# Ranking minibinder variants against a MazG domain

The target was the NTP pyrophosphohydrolase MazG putative catalytic core domain-containing protein from Flavobacteriales.

Target sequence: MSDSIKTLTIAVEELEKNYEALDMDNKSSVKSFEEVVLELLARLKRHQDKPGNEELEDDLEDLIYRVILVLGQLDLLEI

Starting minibinder: SKRRFELIRQIMKRLEKFWRKKNRELVETEDALGLGDEAEHELTRKLVHEMTQNILENADEPTAELVEEERAN

Predicted starting complex, target first:
């Protein structure tokens, strides 16, 4: 059990803060941040796939939605 | 730049229910393919781009105009 729901929630909250501070004029920083977003999404999906996490499913779906929301906002800005 | 972030945030909030519905489709598609990390990241980018474009096609006219103005800058 490497990650708890509290640890994952903190990671998503930090991601959202870093997005708000992101310098969109620095394309290198944006690309690096996008990779961080994608890695966190994969991390959340691995926890969602664990058997026996049914009580956490709503919490994990919310966290995944929040990360996808950040990714969607990056997509709108990068075009 | 801060104004651009706020406009995009408002657009995404208006479309929250659509995003939540599409999120399930994204996860199911990626699970079904079982791709490696780099291929999964690329598929995720493509699916999110498709979702974004579909949302813009269904957005009301004032919202779509705001997005187009932000993209032009």
């Amino acid at each position: 059990m490497s990650d708890s729901i509290k640890t994952l929630t903190i990671a998503v909250e930090e991601l959202e803060k870093n997005y708000e501070a992101l310098d969109m004029d620095n394309k290198s920083s944006v690309k690096s941040f996008e990779e961080v977003v994608l890695e966190l999404l994969a991390r959340l999906k691995r926890h969602q796939d664990k058997p026996g996490n049914e009580e956490l499913e709503d919490d994990l779906e919310d966290l995944i939605y929040r990360v996808i929301l950040v990714l969607g906002q990056l997509d709108l800005l990068e075009i | 730049s801060k104004r651009r972030f706020e406009l995009i945030r408002q657009i995404m909030k208006r479309l929250e229910k659509f995003w939540r519905k599409k999120n399930r489709e994204l996860v199911e598609t990626e699970d079904a393919l079982g791709l490696g990390d780099e291929a999964e990241h690329e598929l995720t980018r493509k699916l999110v781009h498709e979702m974004t474009q579909n949302i813009l096609e269904n957005a009301d006219e004032p919202t779509a105009e705001l997005v187009e103005e932000e993209r032009a800058n």

Every structure and effect described here was computed by a predictive model, not measured.

## Helix 2 against target L71 and D75

Trial 1, V48H in the binder, was predicted to bind worse than the starting design. The valine had rested against target L71, and with histidine the binder could not be placed reliably. A larger, polar ring probably suited that hydrophobic contact poorly.

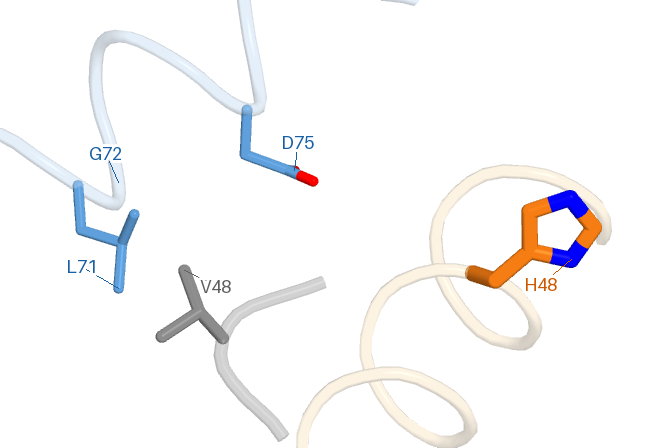
V48H overlaid on the earlier pose, with the old side chain gray, the new one orange, and target L71, G72 and D75 blue. Each close-up shows one of several predicted models, with close polar atoms joined by dashes; the text follows the consensus of the predictions, so the two can differ.

Trial 2, V48K, was also predicted to diminish binding. The pose again became uncertain, suggesting that the space beside target L71 favored a compact, nonpolar side chain.

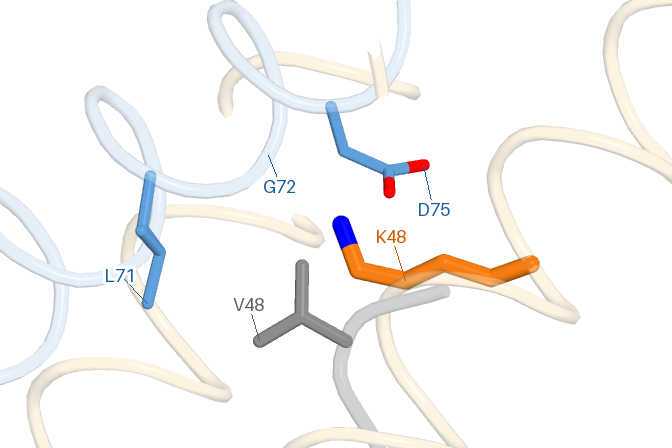
V48K overlaid on the earlier pose, with target L71, G72 and D75.

In trial 3, H49N was predicted to be harmful. The histidine had both packed against target D75 and hydrogen-bonded to it. Asparagine can donate hydrogen bonds too but may have been too short, though there was no dependable pose to confirm this.

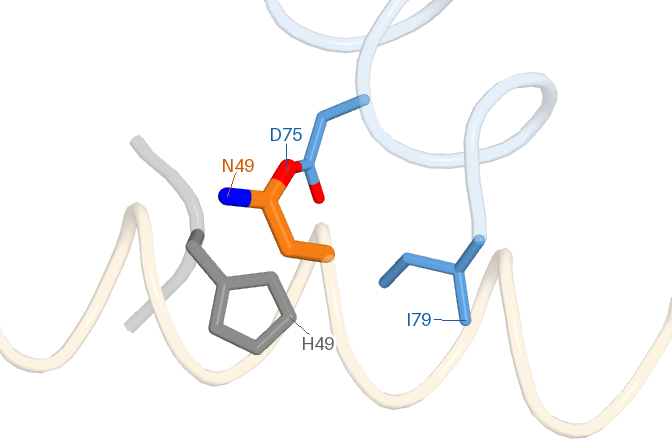
H49N overlaid on the earlier pose, with target D75 and I79.

Trial 4, T52R, was predicted to bind worse, so the starting design remained the best so far. Threonine had hydrogen-bonded to target D75 and lain against D75 and L76, whereas arginine left the binding mode unclear. Its bulk may have outweighed any attraction to the aspartate.

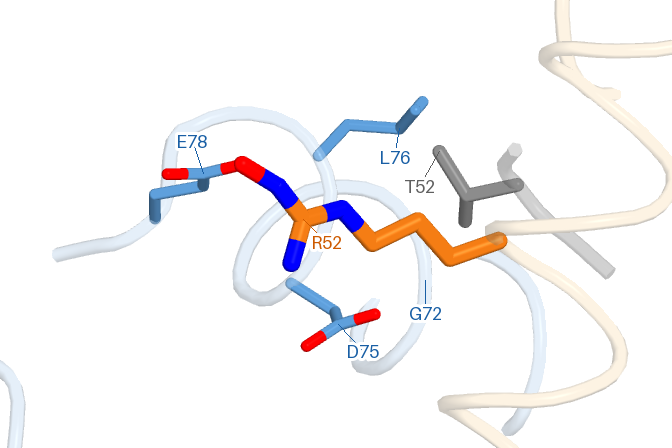
T52R with target G72, D75, L76 and E78.

## Helices 1 and 3 and the target's C-terminal end

In trial 5, T29L was predicted to be harmless, but offered no gain and was not kept. Neither side chain made a lasting contact with the target. Binder N23 lost its contact with target I68 at no apparent cost.

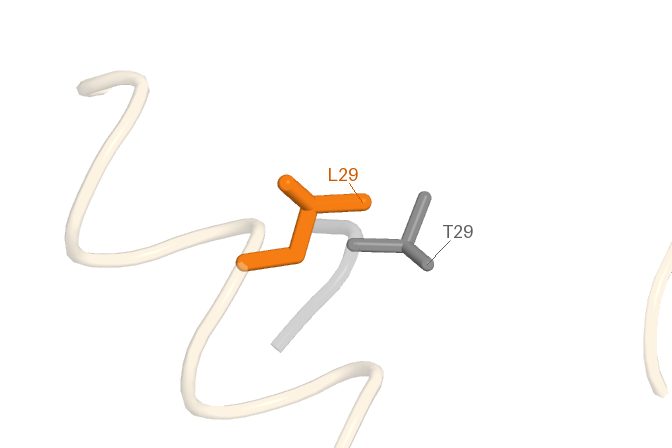
T29L with the old binder overlaid on the new pose and no target residue near enough to draw.

In trial 6, E70L was predicted to boost binding, giving a new best design so far. The glutamate on helix 3 had no steady partner, while leucine packed against I79, the target's last residue. That hydrophobic contact seems to have outweighed losses elsewhere: binder R4's packing on target L77, binder E40's salt bridge to target K45, and binder T52's hydrogen bond to target D75.

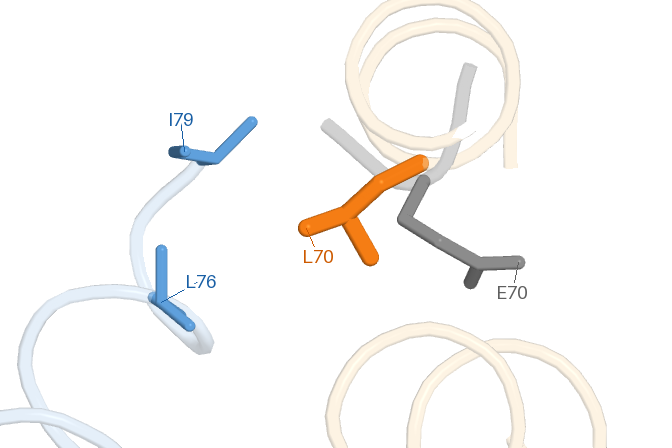
E70L with target L76 and I79.

Trial 7 added I8V, which was predicted to be helpful and was carried forward. Valine touched target Q73, L76 and L77, as isoleucine had. Nearby, binder R4 gained a hydrogen bond to the backbone of target I79, and binder F5 reached target L77. Removing one carbon may have let this end of helix 1 settle more snugly.

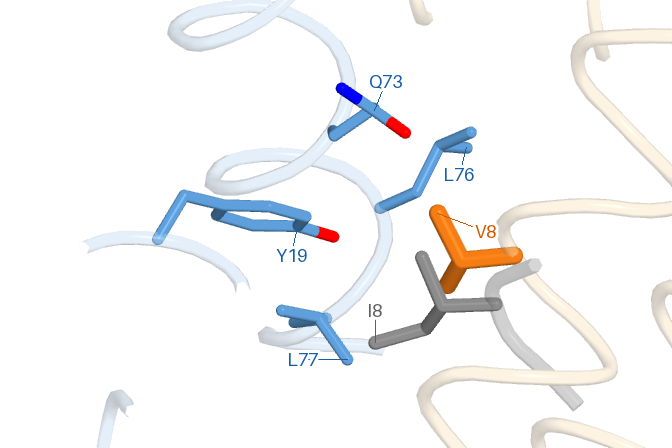
I8V with target Y19, Q73, L76 and L77.

Trial 8, R4Y, was predicted to bind worse and was dropped. Arginine had hydrogen-bonded to the backbone of target L77 and I79, but tyrosine only grazed L77. Exposed carbonyls at the end of a helix often suit arginine's flexible reach and positive charge, which tyrosine probably could not replace.

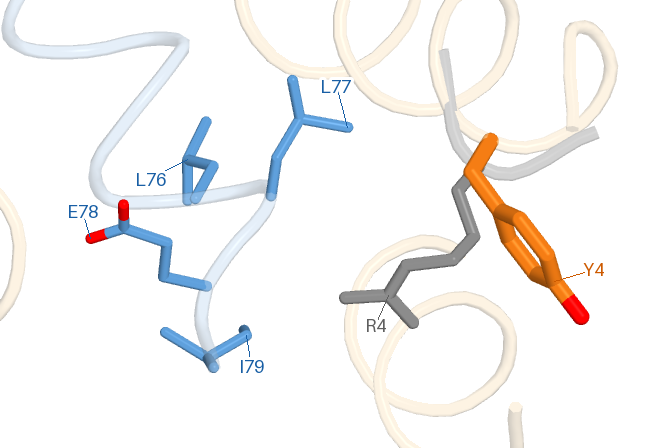
R4Y with target L76, L77, E78 and I79.

## Hydrophobic contacts along the target's last helix

In trial 9, V27I was predicted to leave binding about the same and was not kept. Valine had just brushed target Q48, I64 and I68, and the longer isoleucine packed against I64 and I68. Closer contact alone was evidently not enough to help.

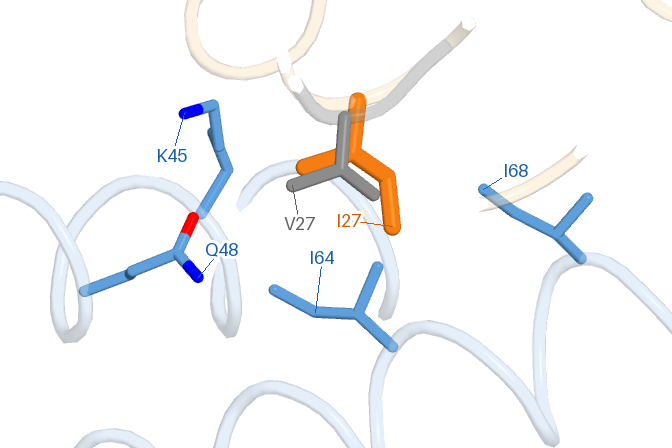
V27I with target K45, Q48, I64 and I68.

Trial 10, L56V, was predicted to bind better and became the best design so far. Leucine had pressed against target L76, while valine only skimmed L76 and I79. Binder T52 gained contact with target G72, though binder M12 and N23 lost theirs with target Q73 and Y65, respectively. A smaller residue may have let helix 2 seat better, but the contacts gave no clear explanation.

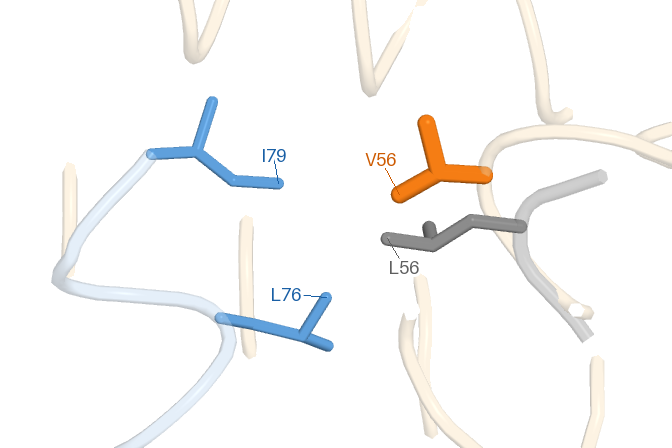
L56V with target L76 and I79.

## Along the face of helix 1

In trial 11, E30L was predicted to be neutral and was left out. Glutamate's salt bridge with target K45 gave way to leucine packing on the same residue. Lysine has a long hydrocarbon stem, so one kind of contact may have substituted for the other.

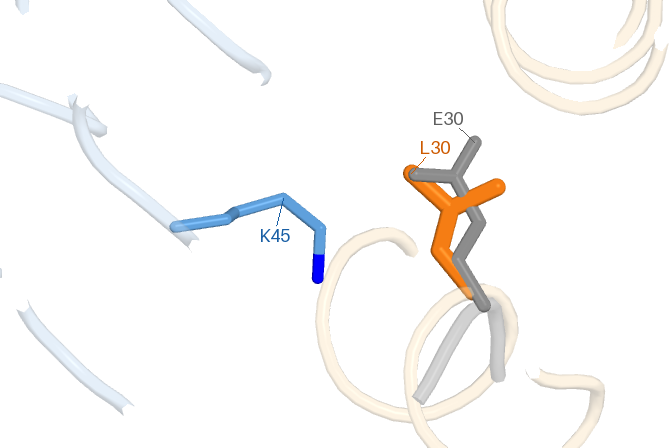
E30L with target K45.

Trial 12, R24Y, was predicted to bind far worse and was discarded. Arginine had only lightly touched target E61, yet tyrosine found no stable partner and the binder shifted. Binder E30 and E40 lost their salt bridges to target K45, and binder D31 moved away from the like charge of target D49. Arginine's positive charge may have helped align the helix over this acidic patch.

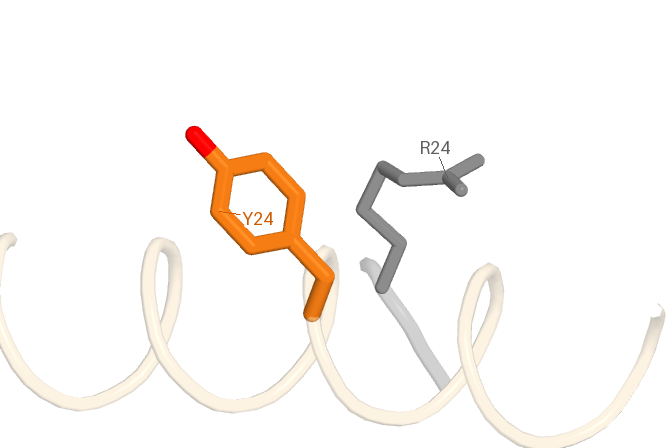
R24Y with the old binder overlaid on the new pose and no target residue near enough to draw.

Trial 13, V8I, restored the starting residue and was predicted to diminish binding sharply, so valine stayed. Both side chains met target Q73, L76 and L77, and binder N23 regained contact with target Y65. Those contacts did not explain the size of the drop, but its direction agreed with trial 7.

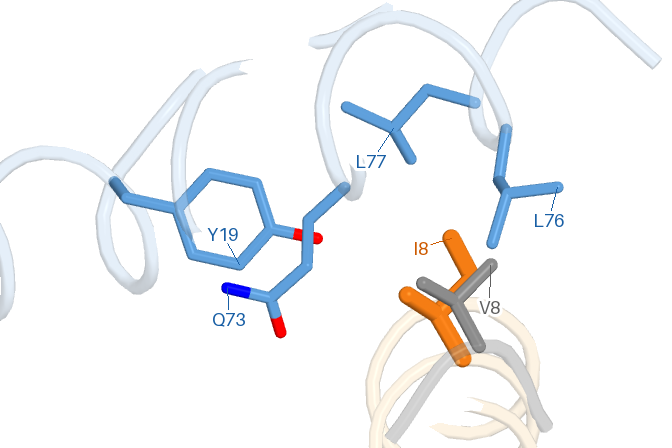
V8I with target Y19, Q73, L76 and L77.

## Around target K45 and L38

In trial 14, E30Y was predicted to be harmful and was not kept. Tyrosine hardly reached target K45, which lost its salt bridges to binder positions 30 and 40. New contacts from binder N23 to target Y65 and binder V27 to target K45 did not compensate. Since leucine had been tolerated, the ring's fit was a likelier problem than the missing charge.

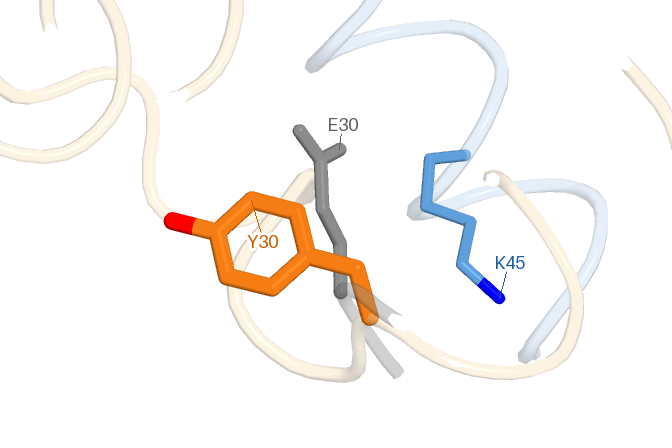
E30Y with target K45.

Trial 15, R45N, was predicted to bind much worse and was rejected. The binder's arginine had formed a salt bridge with target E34 while lying against target L38, and the variant had no trustworthy pose. Short, neutral asparagine could probably do neither job.

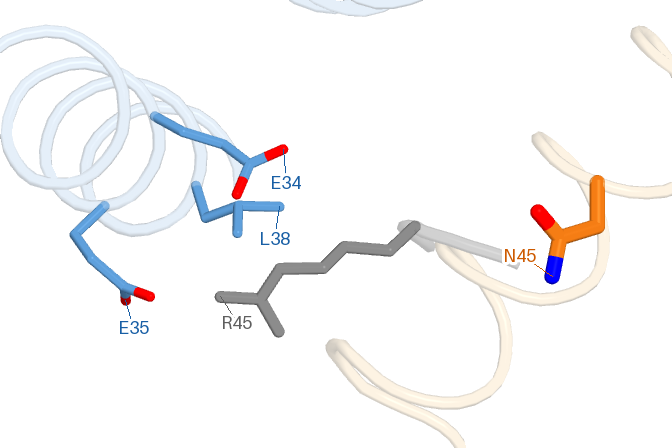
R45N overlaid on the earlier pose, with target E34, E35 and L38.

In trial 16, T44I was predicted to make little difference, and threonine stayed. Both residues packed against target L38. Target K45 traded its salt bridges with binder E30 and E40 for packing with binder V27 and L33, binder N23 met target Y65, and binder D31 drew away from target D49. These gains and losses may have roughly cancelled.

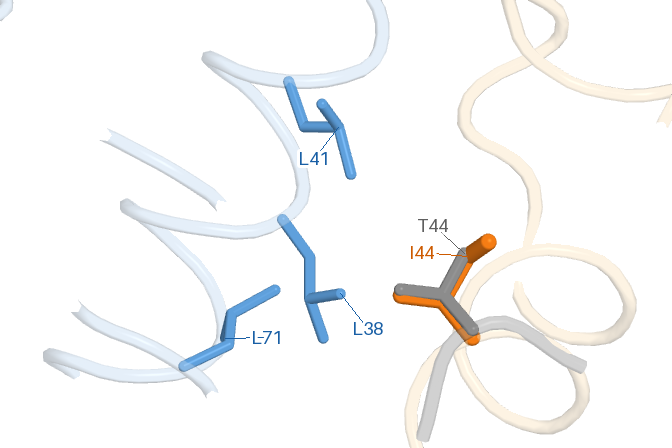
T44I with target L38, L41 and L71.

In trial 17, E40Y was predicted to be very harmful and was dropped. The salt bridge to target K45 was replaced by packing on target L41 and A42, while binder M12 and N23 regained target Q73 and Y65. That bridge had vanished without a net penalty in trials 6 and 16, so the bulky ring may have mattered more than the lost pairing.

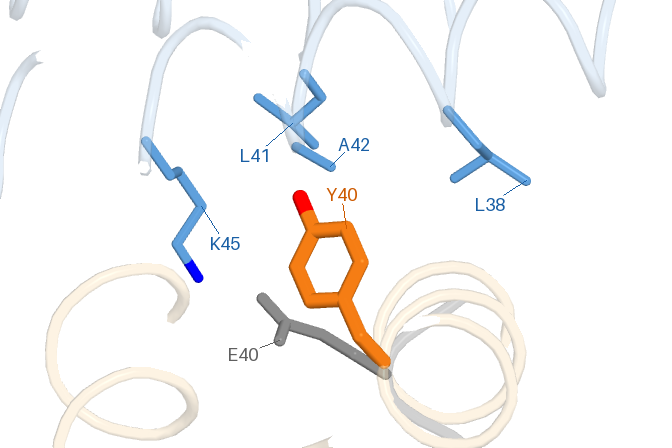
E40Y with target L38, L41, A42 and K45.

## The middle of helix 1 and the start of helix 2

In trial 18, L15N was predicted to boost binding and joined the best design so far. Neither residue held a steady contact with the target, but binder I11 now packed against target L76. The benefit was presumably indirect, perhaps through a small adjustment of the binder's helices.

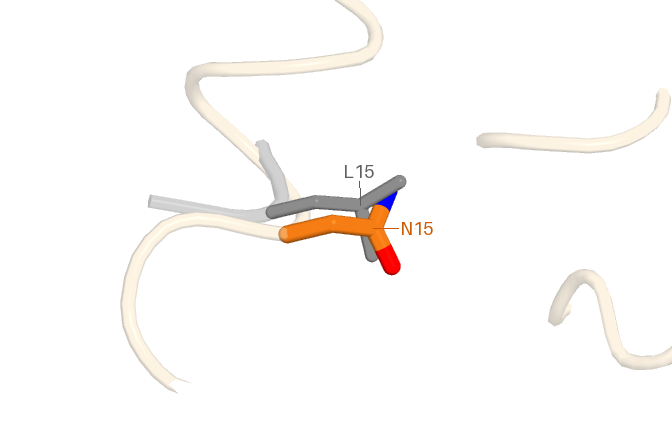
L15N, with no target residue near enough to draw.

In trial 19, H41F was predicted to bind about equally well and was not kept. Phenylalanine preserved histidine's contact with target L38 and also touched target E39, suggesting that either ring could cover this surface.

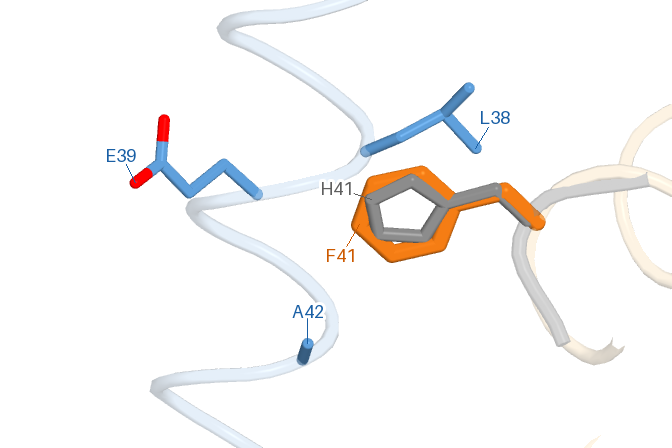
H41F with target L38, E39 and A42.

## The whole interface

The best design overall came from trial 18. It combined I8V, L15N, L56V and E70L, and was predicted to bind far better than the start, with a confidently modelled interface.

Final sequence: SKRRFELVRQIMKRNEKFWRKKNRELVETEDALGLGDEAEHELTRKLVHEMTQNIVENADEPTAELVEELRAN

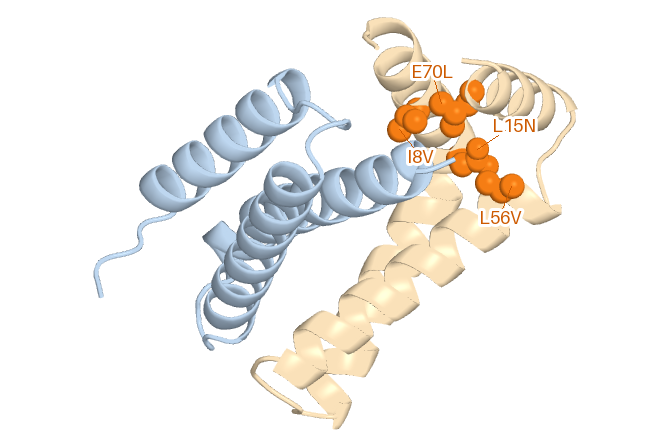
The final complex, with the target pale blue, the binder pale orange, and the I8V, L15N, L56V and E70L side chains as orange spheres.

The predictions favored closely fitted hydrophobic packing along the target's last helix and tail. That meant valine rather than a larger residue at binder positions 8 and 56, valine at 48 against target L71, and leucine at 70 against target I79. Binder F5, M12 and W19 also carried the interface but were never varied. Away from direct contact, asparagine was preferred to leucine at 15.

Around that packing, the predictions favored binder H49 and T52 beside target D75, and arginines at 4, 24 and 45, facing the target's C-terminal backbone, E61 and E34, respectively. Binder positions 27, 29, 30, 41 and 44 each accepted a more hydrophobic residue without gain. The changes predicted to weaken binding included larger polar or charged residues at 48 and 52, asparagine at 45 or 49, and tyrosine in place of the charged residues at 4, 24, 30 or 40.